Student: What is the starting design, and how does it sit on its target?

The target is bacterial peptidyl-tRNA hydrolase: MSKLITITRQDLPIGYQIAQCCHSVADFAYYQPELFKYWRENSNYKICLSVKDEQSLIKLHKKLIDKGAQVVAFIEPDLQNQMTAITFYGTPEYQKVTSYLPLAGKQLNHNIL

The starting design is a 94-residue minibinder: GLIGKIESLLKKAFAEAEKLIGYVYGGKLEKAEEQYEVVDKLWDEIAAKLLKLFNSINGNEEDEKAYYYLAGQLMEVDDYLDEAKKLIEALAAN

Tutor: All structures and outcomes here are computed, and none has been checked by experiment. The binder lays its second and third helices against the target. Its Trp43, Leu51, Ala71, Leu74 and Met75 surround the target's loop residue Tyr100, while its Asp40, Asp44, Asp78, Asp79 and Asp82 pair with target lysines. Each variant is compared with the reference, the best design so far.

Student: Is the predicted effect of W43F on affinity enhancing, neutral or detrimental?

Tutor: Enhancing, so this variant becomes the reference. In helix 2, Trp43 lies against the target's Lys96, Val97 and Tyr100, whereas Phe43 keeps only Lys96. Binder Leu51 also loses target Pro102. The smaller ring may fit more easily, but the contacts alone don't explain the gain.

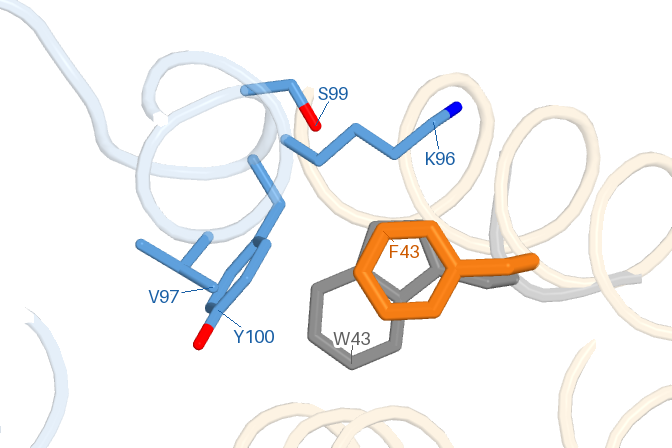
W43F near target Lys96, Val97 and Tyr100, with the old side chain gray, the new one orange and target residues blue. Throughout, dashed lines are the polar contacts of just the one model drawn; a bond that most other predictions lack is treated as absent in the text.

Student: How would you characterise the impact of F43K, L51R and F54A on the modelled bound state?

Tutor: It is strongly destabilised. Lys43 loses the target's Lys96, and Ala54 keeps Pro102 but gives up Gln10 and Lys106, although Arg51 settles against target Ser99 and Tyr100. Adding positive charge opposite a lysine-rich surface may be the trouble.

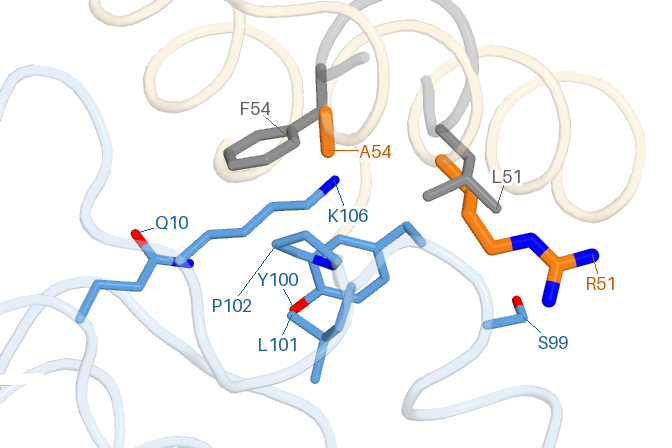
F54A and L51R near target Gln10, Tyr100, Pro102 and Lys106.

Student: Is the variant with L50F, E64T and Y68F expected to bind worse?

Tutor: Yes, far worse, with no reliable placement on the target. In the reference, Leu50 touches target Tyr100, Glu64 touches target Leu108, and Tyr68 hydrogen-bonds to target Gln10. Phenylalanine lacks the hydroxyl for that bond, though any of these substitutions could contribute.

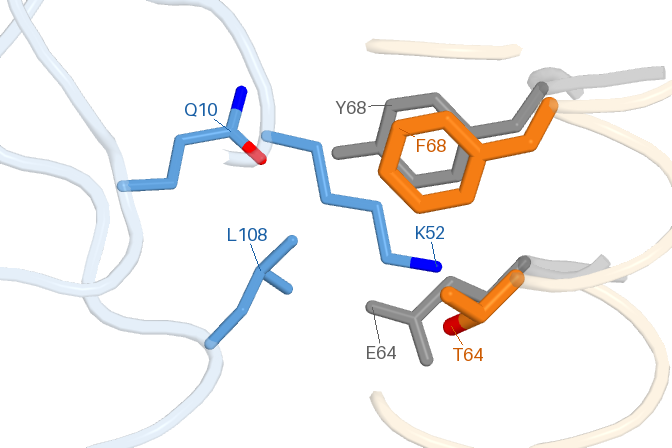
Y68F and E64T overlaid on the reference pose, near target Gln10, Lys52 and Leu108.

Student: Do D40Y, E64F and Y67W improve predicted complementarity?

Tutor: No, predicted binding worsens sharply, and the pose becomes uncertain. The substitutions remove Asp40's salt bridge to target Lys96 and the tyrosine that hydrogen-bonds to target Tyr100's backbone, and replace Glu64 beside target Leu108. Bulkier rings may be poor substitutes for those polar groups.

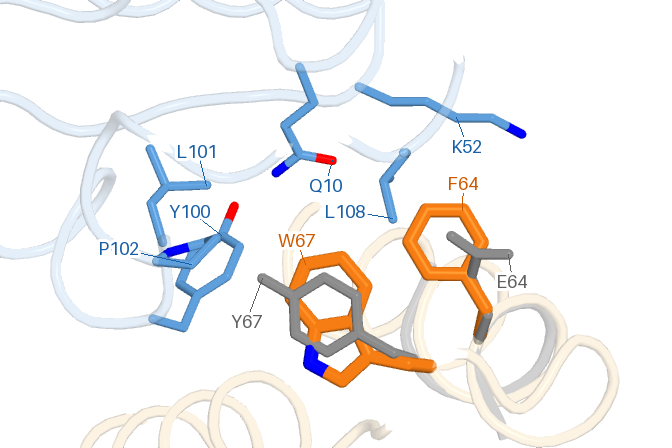
Y67W and E64F overlaid on the reference pose, near target Tyr100, Pro102 and Leu108.

Student: How would you classify the computed effect of F43Y, F54L, Y68F and A71S on affinity?

Tutor: Detrimental. Tyr43 gains a hydrogen bond to the backbone of target Lys96, and Ser71 still touches target Tyr100. However, Leu54 keeps only the target's Pro102, and Phe68 loses both the Gln10 hydrogen bond and the Lys52 contact. The new bond apparently fails to offset the losses.

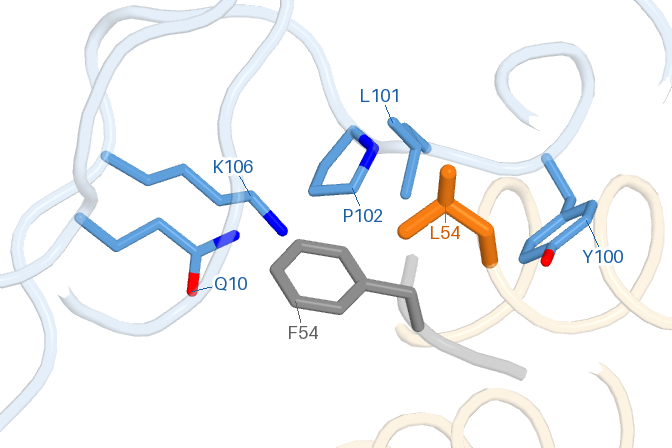
F54L near target Gln10, Pro102 and Lys106.

Student: What do L51I, M75W and D79Y do to the modelled bound state?

Tutor: They destabilise it. Ile51 meets the target's Tyr100 and Leu101, Trp75 trades Lys59 for Leu60 and Tyr100, and the binder's backbone gains hydrogen bonds to Lys106. But Tyr79 forfeits the salt bridge to target Lys63, and binder Leu50, Tyr67 and Ala71 all lose target Tyr100. Those losses may outweigh the gains.

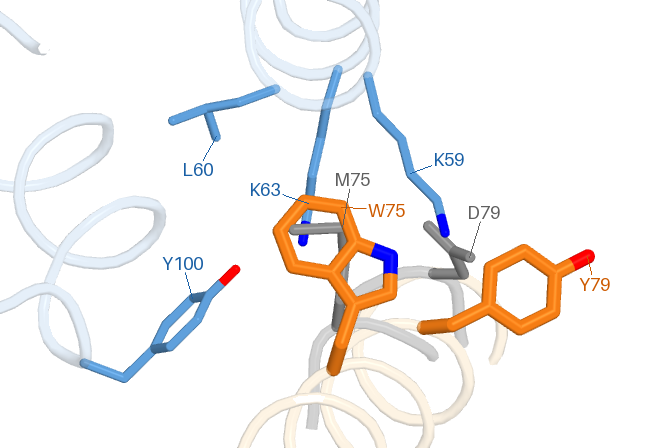
M75W and D79Y near target Lys59, Leu60, Lys63 and Tyr100.

Student: Is the variant with A15K, F54A, G72P and M75F predicted to bind worse?

Tutor: No, better, and it becomes the reference with all four substitutions. In helix 3, Phe75 adds the target's Leu60 to the Lys59 and Lys63 contacts that methionine makes, plausibly because a flat ring suits leucine and the hydrocarbon stems of lysines. Ala54 keeps only target Pro102, while Lys15 and Pro72 make no lasting contact. Elsewhere, Ile57's backbone hydrogen-bonds to target Lys106, and Glu61 and Glu64 reach target Ile112, with Glu64 leaving Leu108. No single substitution can take the credit from this comparison.

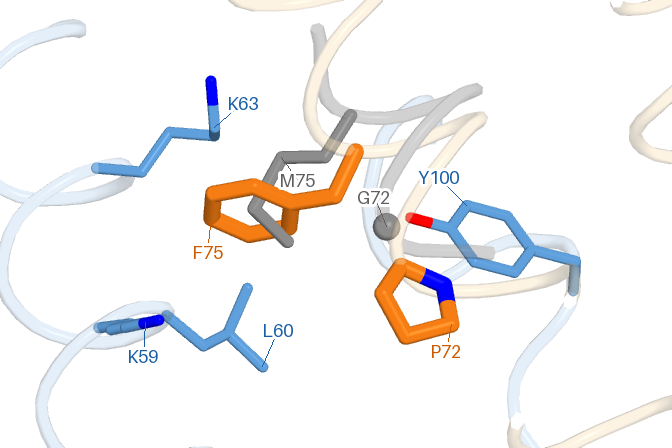
M75F and G72P near target Lys59, Leu60, Lys63 and Tyr100.

Student: Does Y68V improve the modelled fit?

Tutor: No, predicted binding is much worse. From helix 3, Tyr68 hydrogen-bonds to the target's Gln10 and rests against Lys52, Leu108 and Leu113. Valine reaches only Lys52. The binder's Ile57 also loses its backbone bond to target Lys106, and its Lys85 loses a salt bridge to target Glu93. This substitution comes alone, which suggests the site needs tyrosine's reach and probably its hydroxyl.

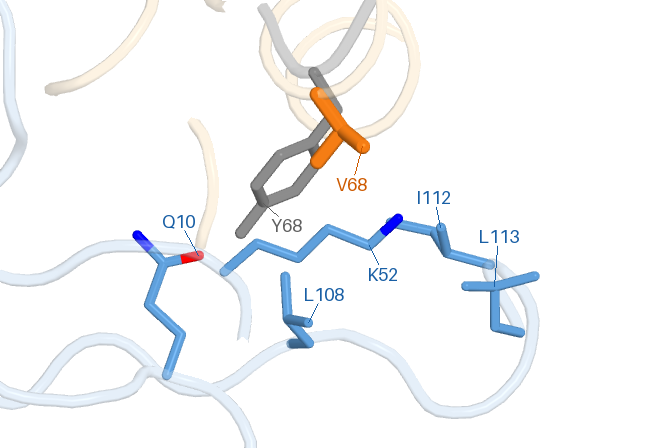
Y68V near target Gln10, Lys52, Leu108 and Leu113.

Student: Are F43L, A47K, I57F and Y67K together enhancing, neutral or detrimental for predicted affinity?

Tutor: Strongly detrimental, and no convincing pose emerges. In the reference, Phe43 touches target Lys96, loop residue Ile57 holds target Lys106, and Ala47 and Tyr67 both meet target Tyr100. Lysines could crowd that tyrosine and add unwelcome charge, but the causes can't be separated.

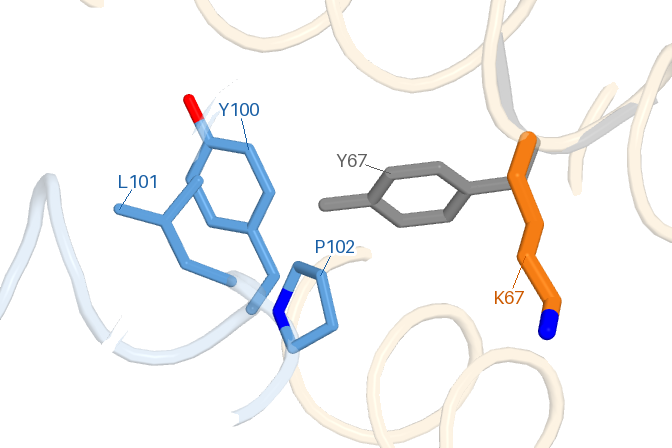
Y67K overlaid on the reference pose, near target Tyr100, Leu101 and Pro102.

Student: How does the modelled bound state respond to F43W, A54F, I57R and F75M?

Tutor: It is greatly destabilised, and the binder shifts. Trp43 regains the target's Val97 and Tyr100, but Phe54 only grazes Ser99, Arg57 loses Lys106, and Met75 leaves Lys59, Leu60 and Lys63 for Tyr100. Binder Ala47 and Leu51 lose that tyrosine too. Apart from I57R, these substitutions restore starting residues, so they probably undo some earlier gains.

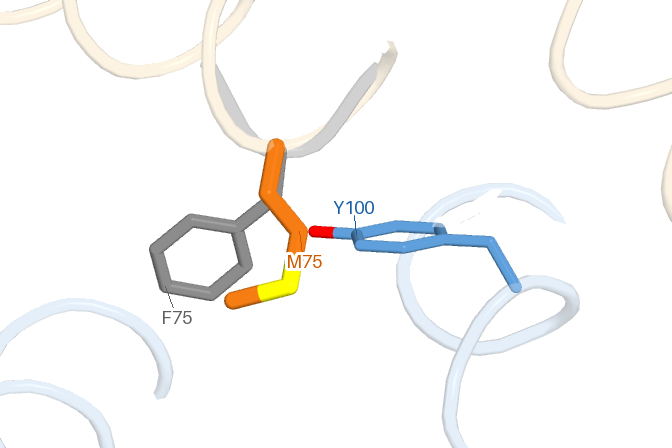
F75M near target Tyr100, with the old binder overlaid on the new pose.

Student: Is the I21M variant expected to bind worse?

Tutor: No, about equally, so the reference stays. Position 21 is in helix 1, where neither side chain steadily touches the target. Binder Lys65 loses target Ile112, apparently at little cost.

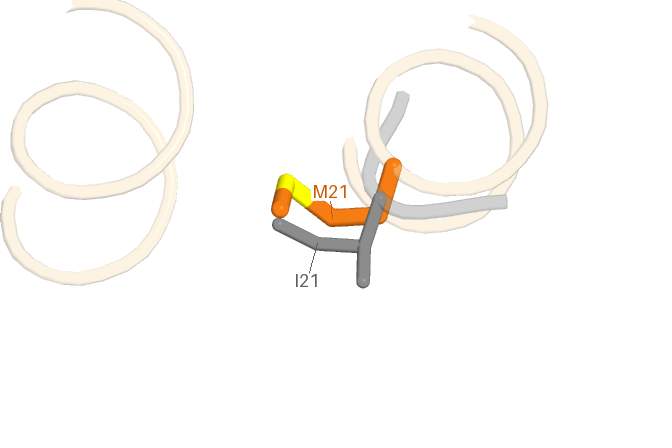
I21M, with no target residue close enough to draw.

Student: Does L91M improve predicted complementarity?

Tutor: No, predicted binding is essentially unchanged, and the substitution is not kept. Near the end of helix 3, one hydrophobic residue replaces another, and neither engages the target.

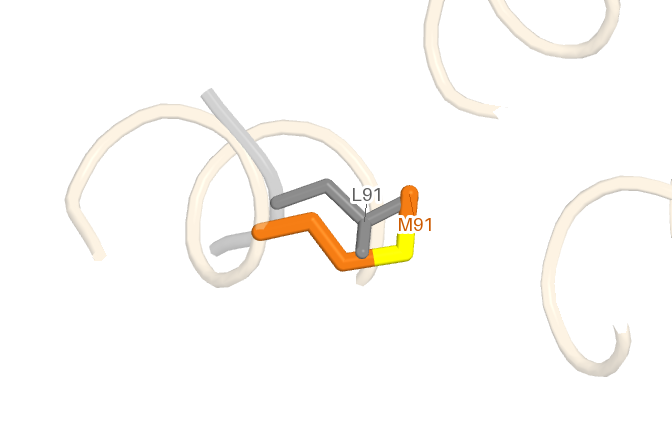
L91M, with no target residue close enough to draw.

Student: How do you classify A54M, Y67F, F75A and D79T for predicted affinity?

Tutor: Severely detrimental, with no dependable pose. Phe67 cannot hydrogen-bond to target Tyr100's backbone, Ala75 lacks the ring that covers target Leu60, and Thr79 has no charge to pair with target Lys63. Met54 also adds bulk beside target Pro102. Several supports probably fail together.

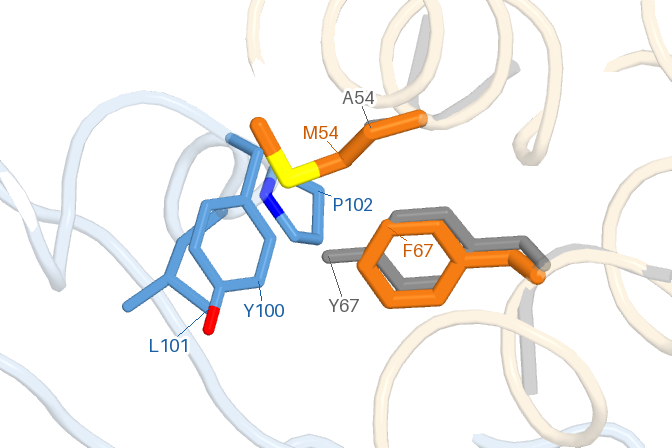
Y67F and A54M overlaid on the reference pose, near target Tyr100, Leu101 and Pro102.

Student: What is the impact of S8K, D44N and A90K on the modelled bound state?

Tutor: It is stabilised, and this variant becomes the reference. Positions 8 and 90 have no steady target contact before or after. In helix 2, Asp44's salt bridge to target Lys96 dwindles to a glancing touch from asparagine. That bridge seems dispensable here, but the contacts don't account for the improvement.

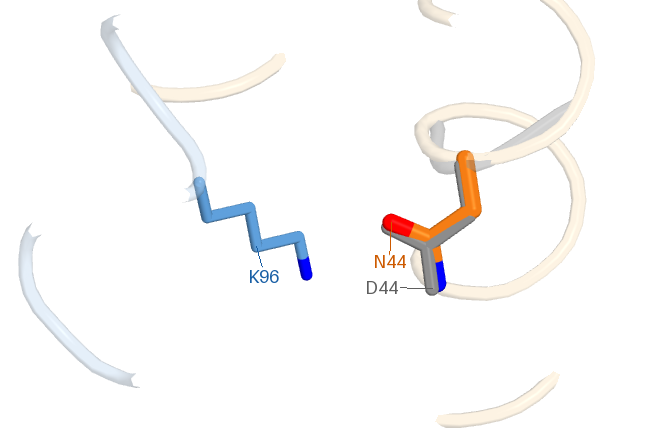
D44N near target Lys96.

Student: Is the variant with D40Q, E64N and D78Y predicted to bind worse?

Tutor: Yes, much worse, and its placement is unresolved. In the reference, Asp40 pairs with the target's Lys96, Asp78 pairs with Lys63 and Lys67, and Glu64 touches Ile112. Every substitution removes a negative charge, which likely weakens attraction to this basic surface.

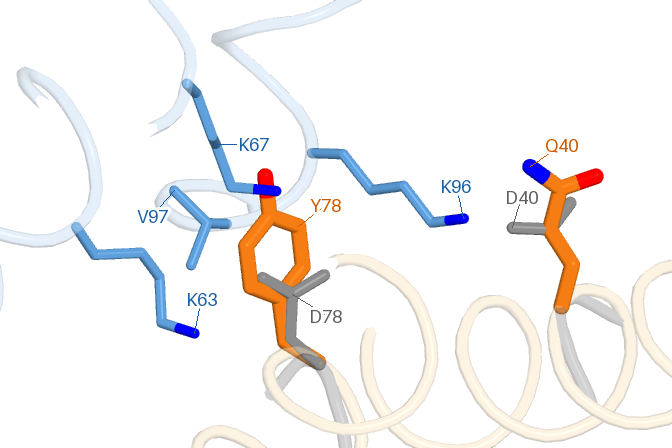
D78Y and D40Q overlaid on the reference pose, near target Lys63, Lys67, Lys96 and Val97.

Student: Does F75M improve the modelled fit?

Tutor: No, predicted binding falls steeply. Methionine keeps the target's Lys63 and picks up Val97, but loses Lys59 and Leu60, while binder Ile57 slips off target Pro102. This isolates position 75 and suggests that a flexible chain cannot replace the phenyl ring there.

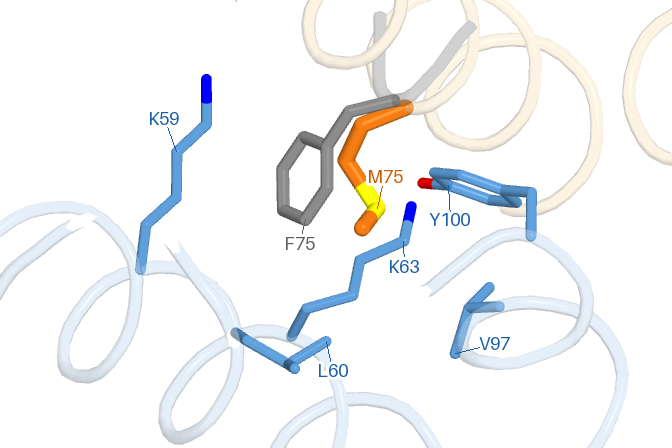
F75M near target Lys59, Leu60, Lys63 and Val97.

Student: Which design is best overall?

Tutor: The one combining S8K, A15K, W43F, D44N, F54A, G72P, M75F and A90K. Its predicted interface is confident and far better than the starting one.

Its sequence is: GLIGKIEKLLKKAFKEAEKLIGYVYGGKLEKAEEQYEVVDKLFNEIAAKLLKLANSINGNEEDEKAYYYLAPQLFEVDDYLDEAKKLIEKLAAN

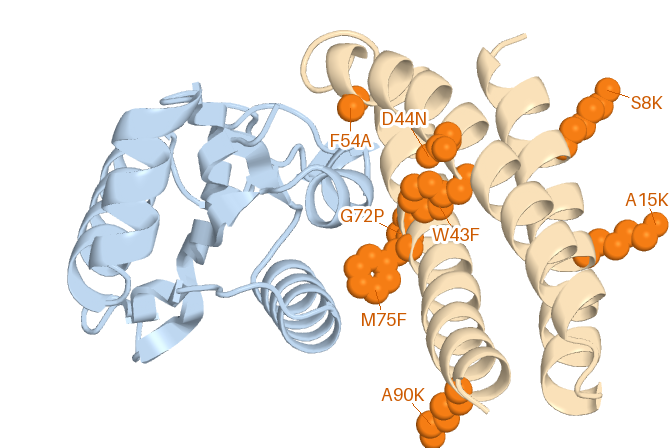
The final complex, with the target pale blue, the binder pale orange and side chains that differ from the start as orange spheres.

Student: So what does this target want from a binder?

Tutor: The predictions favor well-fitted aromatic rings flanked by acidic residues. Single substitutions give the clearest evidence: Tyr68 against the target's Gln10, Lys52, Leu108 and Leu113, Phe75 against its Lys59, Leu60 and Lys63, and phenylalanine over tryptophan at binder position 43, beside target Lys96.

With less direct support, they favor nonpolar Ala47, Leu50, Leu51, Ala71 and Leu74 around target Tyr100, and Tyr67 bonding to its backbone. Ala54 suffices beside target Pro102, while the binder's Ile57 and Asn58 hold the target loop at Lys106. Binder Asp40, Asp78, Asp79 and Asp82 match target Lys96, Lys63 and Lys67, and binder Lys85 matches target Glu93.

They argue against removing the rings at 68 or 75. From combined substitutions, they also discourage losing the hydroxyls at 67 and 68, stripping away those aspartates, or placing positive charge around target Tyr100 and Lys96. Conservative swaps away from the interface make little predicted difference.